The target is Rpo4, a subunit of DNA-directed RNA polymerase. The site spans an N-terminal loop and neighboring helices, where aliphatic and aromatic side chains lie among polar and acidic ones.

Target sequence: MEQVKKSQPISLAEVKEILEKEDAEKMDQIQRWTYDYVTKFAKVEAKAAKKIKQELKKECGLTEEEAVEIVNIMPSSLAELRAFTFGWKKLILAETLEKILNILKGNS

Starting nanobody (VHH): QVQLVESGGGLVQAGGSLRLSCAASGFTSSVLATGWYRQAPGKQRELVAAILSSGVTGYADFVEGRFTISRGNAKNTVYLQMNSLSVEDTAVYYCATLDLLEDGSLKTYWGQGTQVTVSS

The two are predicted to dock like this:
Amino acid sequence: MEQVKKSQPISLAEVKEILEKEDAEKMDQIQRWTYDYVTKFAKVEAKAAKKIKQELKKECGLTEEEAVEIVNIMPSSLAELRAFTFGWKKLILAETLEKILNILKGNS
Amino acid sequence: QVQLVESGGGLVQAGGSLRLSCAASGFTSSVLATGWYRQAPGKQRELVAAILSSGVTGYADFVEGRFTISRGNAKNTVYLQMNSLSVEDTAVYYCATLDLLEDGSLKTYWGQGTQVTVSS
């Protein structure tokens, strides 16, 4: 059975870390654009992003994609988190939303 | 190995609309970003719009809300919907992807370009 490996979710902070390993003078146009974008919009350092993502998956049952979306936004309140997750076709209990917020606060 | 094919260009009157498509094929990789660039005669290639693998989008200031970048359901196609076109939008439009390869290195792939011509 072949595994199709296409676009995989990766947080803005992790992309930033990857690009920071490149020689800035050798970046091509799309690398430069991506770096400028992720630098402007990443909310946490890559180390924190990786830790938060793993904790969200393990402790809150989120998928990789869901965890990456949360890390990119870093919501700060229950209301903001509910508004963001409204379109996730799944029931998320208030207890779980609070756990998500605690994980974000504890690792930012 | 990765191949990008743009389509949807052509001649359109000012005020009109076009939708460009960028279809990707080739070996599997992790695409970090897809962008649309344009290059008018005698000018430097410039970013028009981009979409990250996360779905987050960005636009150049000159777009002024007229263009929309989106990803198709199959995730191997990226679109640029261009509305309210003006003569200044005349250019060759290129799509490009930034890919993360299995060895941890980055690679940028470019398409051949598609001509957009806006007549007054």
């Amino acid at each position: 059975m072949e595994q199709v490996k296409k676009s995989q979710p990766i947080s803005l902070a992790e992309v930033k870390e990857i690009l920071e390993k490149e020689d800035a003078e050798k970046m091509d146009q799309i690398q430069r654009w991506t770096y400028d974008y992720v630098t402007k919009f990443a909310k946490v350092e890559a180390k924190a992003a990786k830790k938060i993502k793993q904790e969200l998956k393990k402790e809150c049952g989120l998928t990789e994609e869901e965890a990456v979306e949360i890390v990119n936004i870093m919501p700060s309140s229950l209301a903001e988190l509910r508004a963001f997750t409204f379109g996730w076709k799944k029931l998320i209990l208030a207890e779980t939303l609070e756990k998500i917020l605690n994980i974000l606060k504890g690792n930012s | 190995q990765v191949q990008l094919v743009e389509s949807g260009g052509g001649l359109v009157q000012a005020g009109g609309s076009l939708r460009l498509s960028c279809a990707a094929s080739g070996f599997t990789s992790s695409v970090l970003a897809t962008g649309w660039y344009r290059q008018a005669p005698g000018k430097q290639r410039e970013l028009v719009a981009a979409i990250l693998s996360s779905g987050v989008t960005g636009y150049a200031d000159f777009v002024e809300g007229r263009f929309t970048i989106s990803r198709g359901n199959a995730k191997n196609t990226v679109y640029l919907q261009m509305n309210s076109l003006s003569v200044e939008d005349t250019a060759v439009y290129y799509c490009a992807t930034l890919d993360l390869l299995e060895d941890g290195s980055l690679k940028t792939y470019w398409g051949q370009g598609t001509q957009v011509t806006v007549s007054s």

Numbering runs sequentially along each chain, without an antibody scheme. Every structure and outcome here comes from computation, with nothing measured. Each round makes a change to the parent, the best nanobody so far.

Problem: The binder's Thr97, in CDR3, has no steady contact with the target. What does T97I do?

Solution: Predicted binding is about the same, and the parent stays. Isoleucine finds no steady partner either, which probably explains the tie, though binder Leu32 gains a contact with target Ile10.

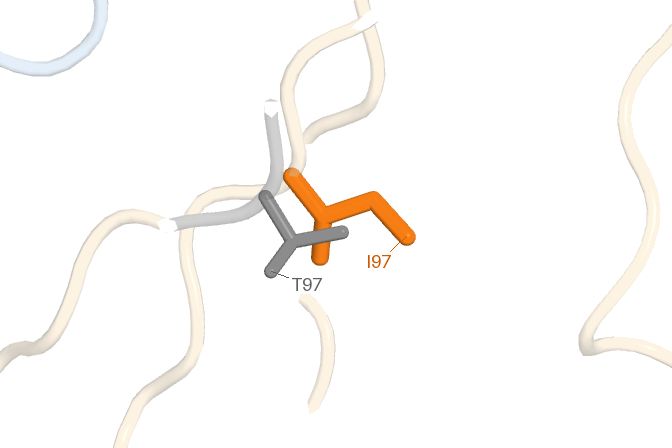
T97I, with the old side chain gray and the new one orange; target residues, blue in close-ups, are too distant to be drawn here. Each close-up shows one of several predicted models, with close polar atoms joined by dashes; the text counts only contacts that most of the models share.

Problem: Leu106 in CDR3 rests against the target's Ile18, Leu19 and Glu22. How does the shorter side chain of L106V fare?

Solution: It outperforms the parent in silico and is carried forward. Valine keeps Leu19 and Glu22 while letting go of Ile18. A compact side chain may sit more comfortably against this helix.

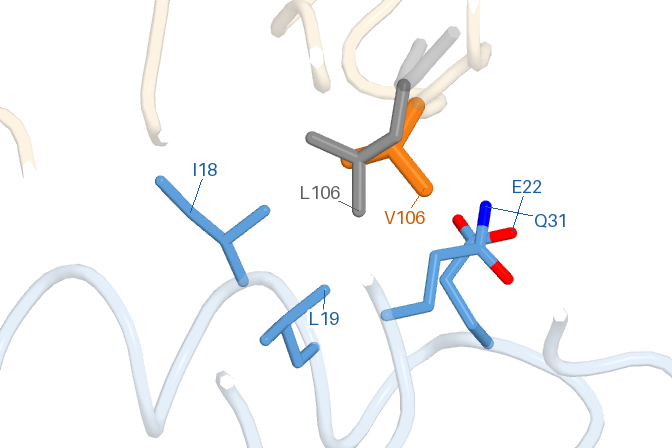
L106V beside target Ile18, Leu19, Glu22 and Gln31.

Problem: Leu32 in CDR1 lies against target Ile10. What happens when L32D puts an acid there?

Solution: The change is predicted to impair binding severely and is dropped. The complex can no longer be modelled reliably. A likely cause is the cost of stripping water from a carboxylate beside a hydrophobic surface.

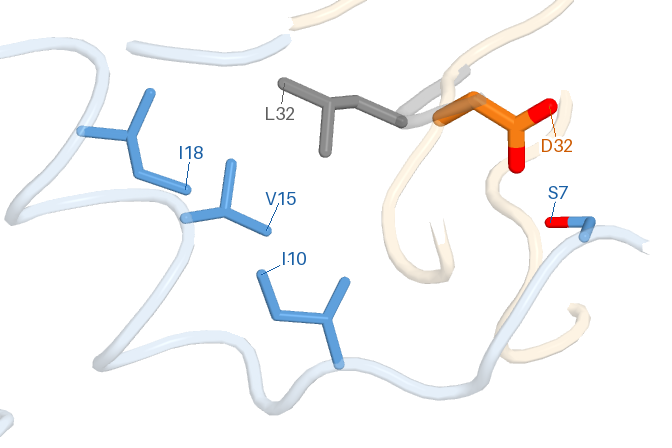
L32D laid onto the parent's pose, with target Ser7, Ile10, Val15 and Ile18.

Problem: The binder's Val106 touches target Leu19 and Glu22. What comes of adding a positive charge with V106K?

Solution: The variant underperforms in silico, so valine stays. Lysine contacts Ile18, Leu19 and Glu22 and even forms a salt bridge with the glutamate. That pairing may not repay the cost of immobilizing a long, flexible side chain.

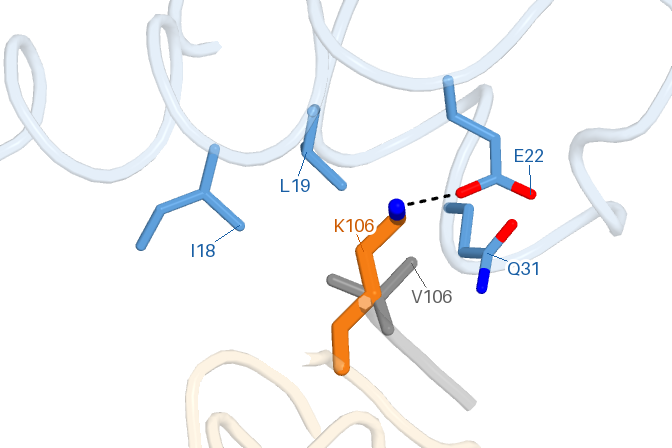
V106K with target Ile18, Leu19, Glu22 and Gln31.

Problem: Leu52 in CDR2 nestles against the target's Trp33, Thr34 and Tyr37. Does L52R suit this partly aromatic patch?

Solution: It underperforms badly in silico and is set aside. No dependable binding arrangement emerges. Arginine can stack on aromatic rings, but here its length or charge is probably too much to accommodate.

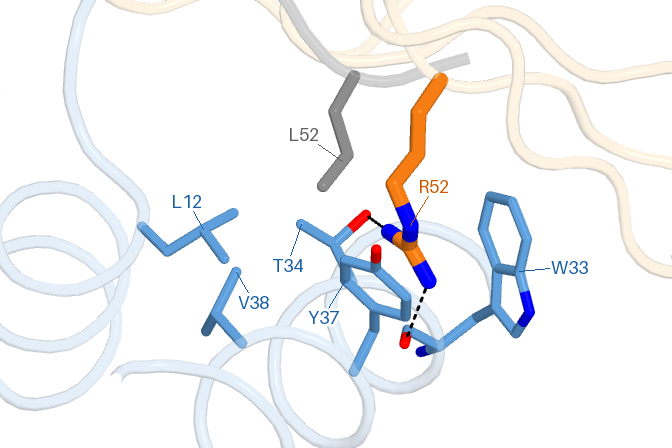
L52R among target Leu12, Trp33, Thr34, Tyr37 and Val38.

Problem: Phe27 in CDR1 only grazes target Lys5. What follows from F27P, which trades an aromatic ring for a constrained backbone?

Solution: Predicted binding hardly moves, and the parent is kept. Proline brushes target Gln3 instead, suggesting that neither residue contributes much at this edge.

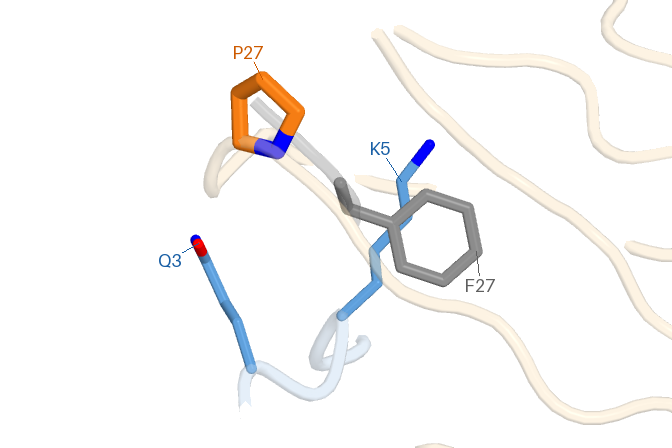
F27P near target Gln3 and Lys5.

Problem: Ser30 in CDR1 makes glancing contact with target Gln8. Does the extra methyl group of S30T matter?

Solution: The change is predicted to improve binding and joins the parent. Threonine settles against target Ile10, plausibly because the methyl offers some nonpolar surface while the hydroxyl is preserved.

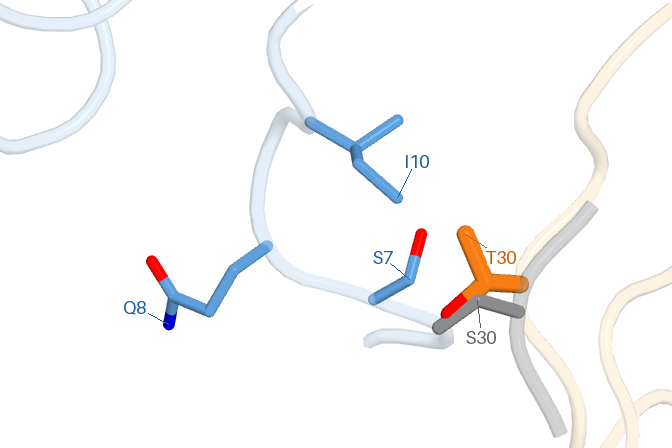
S30T with target Ser7, Gln8 and Ile10.

Problem: Ile51 in CDR2 scarcely reaches target Trp33. What does moving its branch point with I51L do?

Solution: This round is a tie in silico, so isoleucine remains. Leucine is just as marginal to Trp33, and the target seems to have little way of telling the isomers apart.

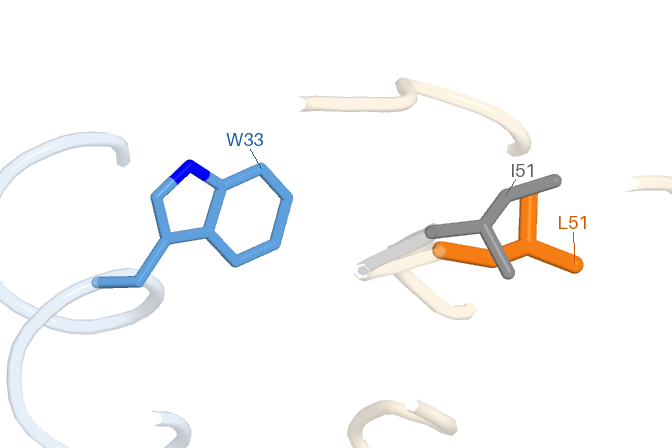
I51L next to target Trp33.

Problem: Thr108 in CDR3 hydrogen-bonds to target Asp28. How does the amide of T108N compare?

Solution: It performs about as well in silico and is not adopted. Asparagine keeps the hydrogen bond and leans on Asp28, while the binder's framework Tyr37 also touches and hydrogen-bonds to that aspartate. The added contacts bring no evident advantage.

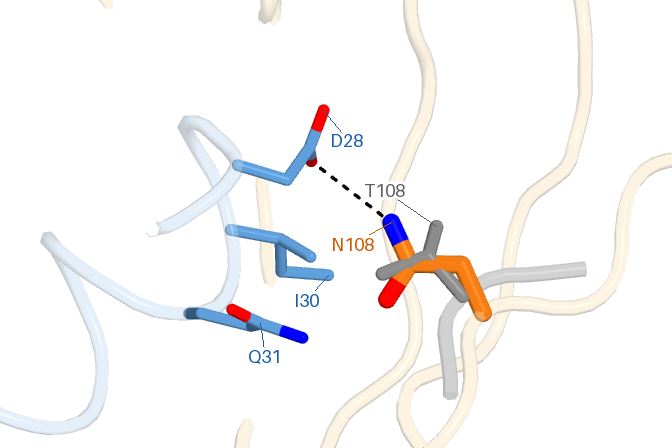
T108N with target Asp28, Ile30 and Gln31.

Problem: Val31 in CDR1 skims target Ser7. What happens when V31I extends it by a carbon?

Solution: Modelled binding is essentially unchanged, and valine stays. Isoleucine meets Ser7 just as lightly, so the added carbon apparently finds nothing useful to cover.

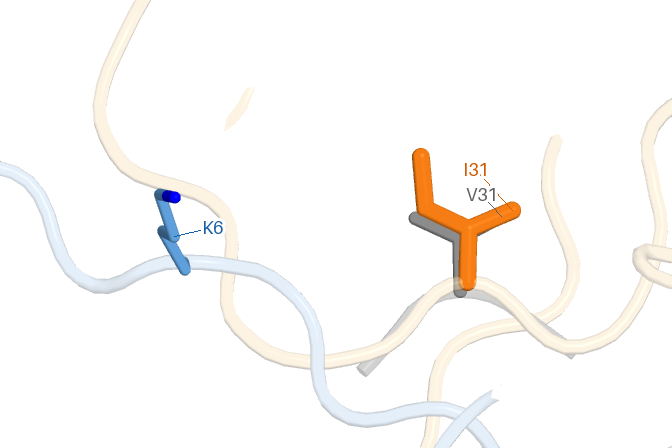
V31I near target Lys6.

Problem: T108F replaces the binder's hydrogen-bonding partner for target Asp28 with an aromatic ring. How does that play out?

Solution: The variant is level with the parent in silico, and threonine is retained. Phenylalanine spreads over target Asp28, Ile30 and Gln31. Binder Tyr37 gains a hydrogen bond to Asp28, and binder Val31 meets target Ser7. However, binder Leu98 loses target Thr34 and binder Val106 loses target Leu19, so gains and losses may cancel.

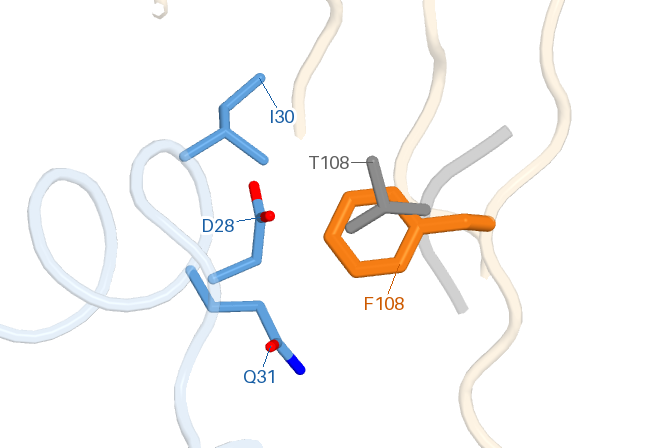
T108F beside target Asp28, Ile30 and Gln31.

Problem: Leu100 in CDR3 sits against target Ile18. What does the more flexible side chain of L100M do?

Solution: Predicted binding holds steady, and the parent stands. Methionine covers the same Ile18, and binder Ser29 gains a backbone-to-backbone hydrogen bond with target Gln8. Either hydrophobic side chain seems adequate.

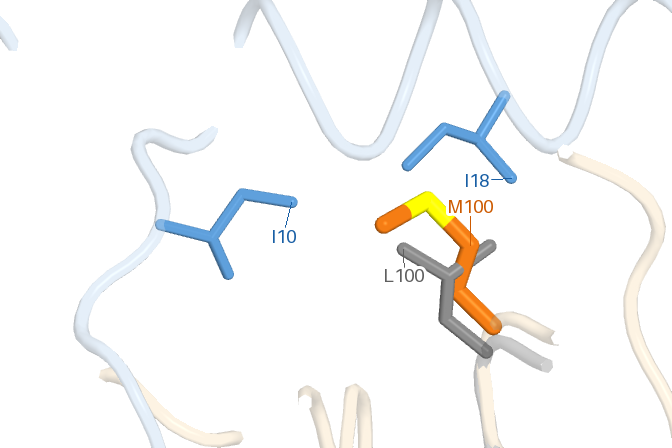
L100M with target Ile10 and Ile18.

Problem: Leu98 in CDR3 contacts target Gln31 and Thr34. What is the effect of trimming it with L98V?

Solution: The variant outperforms the parent in silico and replaces it. Valine keeps Gln31 and exchanges Thr34 for target Ile30. Across the interface, binder Val31 gains contact and a backbone hydrogen bond with target Ser7, and binder Leu32 reaches target Ile18. The smaller residue may let the whole nanobody seat more snugly.

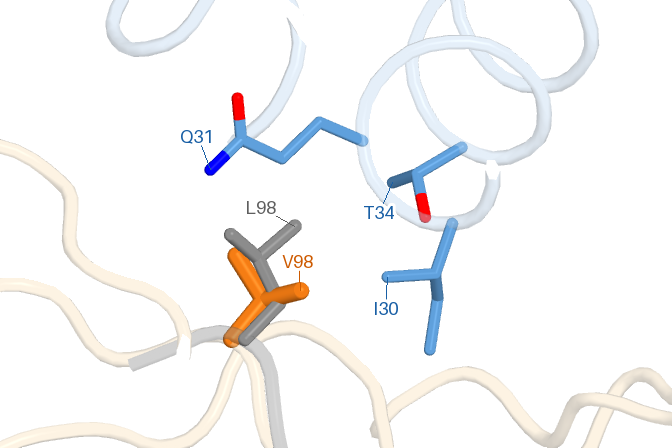
L98V with target Ile30, Gln31 and Thr34.

Problem: Thr57 in CDR2 lies at the fringe of target Trp33. What does the imidazole ring of T57H bring?

Solution: It is predicted to impair binding and is left behind. Histidine remains peripheral to Trp33, although the binder's framework Leu47 now touches that tryptophan. The contacts do not explain the decline.

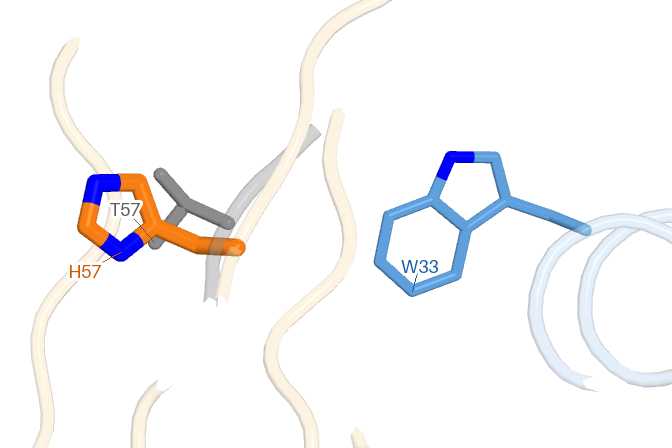
T57H beside target Trp33.

Problem: Ala33 in CDR1 touches target Ile30. How does a larger hydrophobic side chain, A33L, fare?

Solution: It underperforms by a wide margin in silico, and alanine stays. The prediction yields no trustworthy placement on the target. Alanine probably occupies a tight space where leucine would force the surfaces apart.

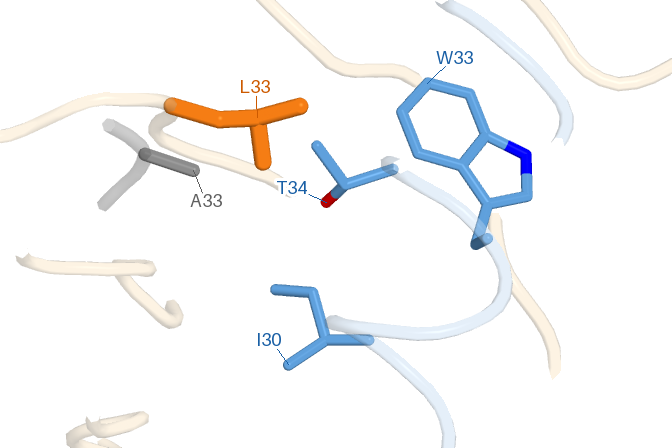
A33L with target Ile30, Trp33 and Thr34.

Problem: Thr28 in CDR1 lightly brushes target Lys5. What happens when T28D places a negative charge nearby?

Solution: The change is predicted to impair binding, so the parent is kept. The aspartate forms no salt bridge and only grazes target Val4, while binder Val31 loses its contact and backbone hydrogen bond with target Ser7. CDR1 may have shifted against the target's N-terminal loop.

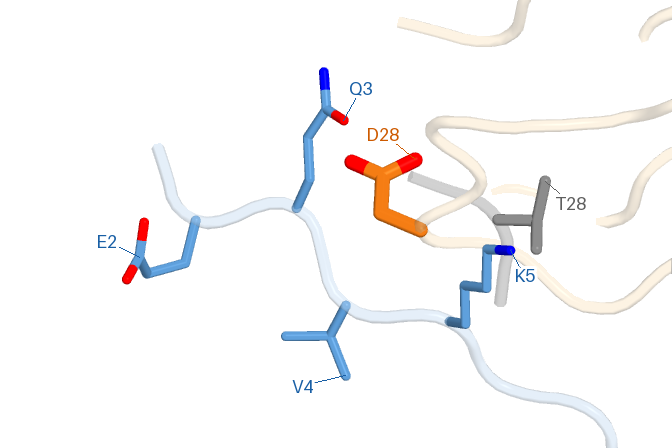
T28D near target Glu2, Gln3, Val4 and Lys5.

Problem: The binder's Val98 lies against target Ile30 and Gln31. Does it matter if V98T swaps a methyl for a hydroxyl?

Solution: Threonine underperforms valine in silico and is not kept. It holds Gln31 but loses Ile30, and binder Tyr37 loses its hydrogen bond to the backbone of target Gln29. Since the two side chains are similar in shape, nonpolar character appears to count here.

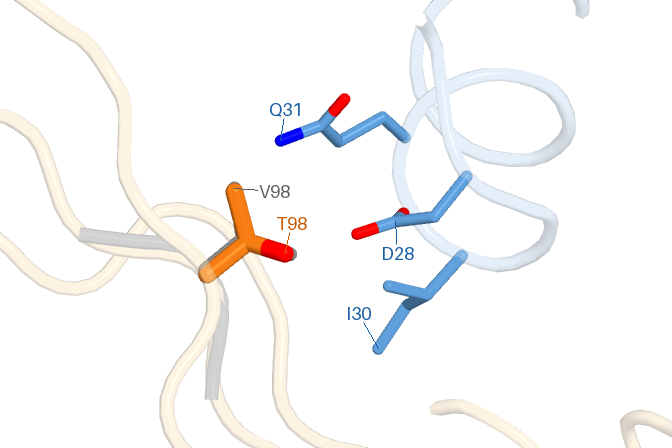
V98T with target Asp28, Ile30 and Gln31.

Problem: Lys107 in CDR3 has only faint contact with target Gln31. What does K107P do?

Solution: It is predicted to impair binding sharply and is discarded. Proline's contact with Gln31 is equally faint. Binder Val106 gains a backbone hydrogen bond to that glutamine, and binder Leu47 meets target Trp33. But binder Thr30 leaves target Ile10, and the hydrogen bonds from binder Val31 to target Ser7 and binder Tyr37 to target Gln29 disappear. Proline may reshape CDR3 enough to tilt the nanobody.

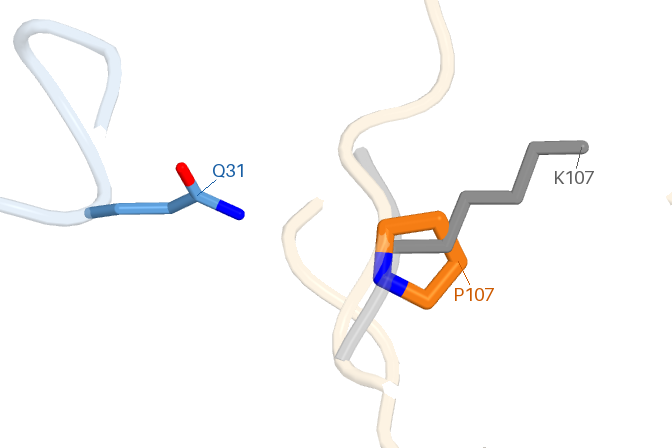
K107P next to target Gln31.

Problem: The binder's Leu52 contacts target Trp33, Thr34 and Tyr37. How does a neutral polar replacement, L52Q, compare?

Solution: It is predicted to improve binding and becomes the parent. Glutamine keeps the same partners. Elsewhere, binder Leu32 loses target Ile18, binder Ala33 loses target Ile30, and binder Arg45 loses a backbone hydrogen bond with target Gln29, so the contacts alone do not explain the gain. Perhaps an amide suits these aromatic rings without arginine's length and charge.

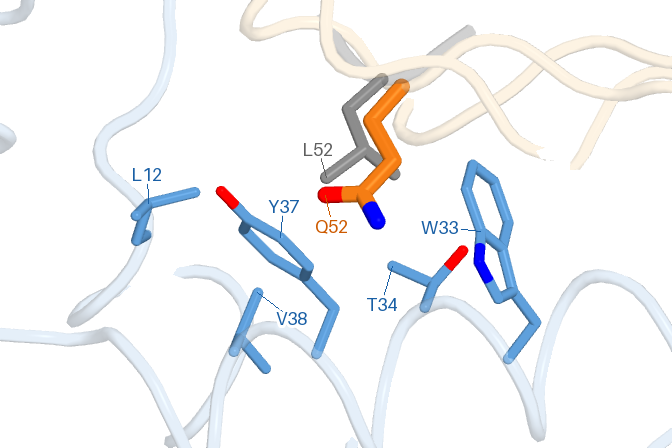
L52Q among target Leu12, Trp33, Thr34, Tyr37 and Val38.

The best design combines S30T, L52Q, L98V and L106V. It far outperforms the start in silico, and its interface is predicted with confidence.

Final sequence: QVQLVESGGGLVQAGGSLRLSCAASGFTSTVLATGWYRQAPGKQRELVAAIQSSGVTGYADFVEGRFTISRGNAKNTVYLQMNSLSVEDTAVYYCATVDLLEDGSVKTYWGQGTQVTVSS

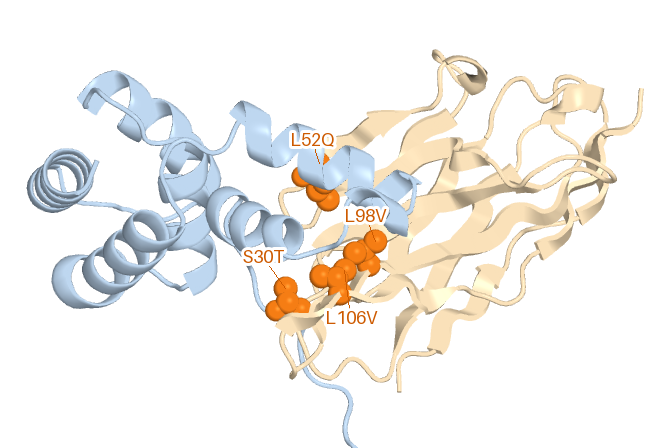
The final complex, with the target pale blue, the binder pale orange and side chains that differ from the start as orange spheres.

Along the target's N-terminal loop and the helix that follows, the predictions favor modest, largely nonpolar side chains. Binder Thr30 and Leu32 cover target Ile10, with Leu32 also reaching target Leu19, while binder Val31 makes a backbone hydrogen bond with target Ser7. Leucine or methionine serves at binder position 100 against target Ile18. At binder position 106, valine is preferred to leucine or lysine against target Leu19 and Glu22.

Around target Gln29, Ile30 and Gln31, the modelled interface uses the binder's framework Tyr37 and Leu47, along with Ala50, and favors a small, nonpolar valine at position 98. Against target Trp33 and Tyr37, glutamine is the best residue tried at binder position 52, with binder Val56 alongside. Binder position 108, facing target Asp28, accepts threonine, asparagine or phenylalanine.

The predictions argue most strongly against aspartate at binder position 32, leucine's bulk at 33, arginine at 52 and proline at 107. They also disfavor aspartate at 28, histidine at 57 and threonine at 98. Overall, they favor compact, uncharged side chains that fit the site, and additional contacts alone are no guarantee of better predicted binding.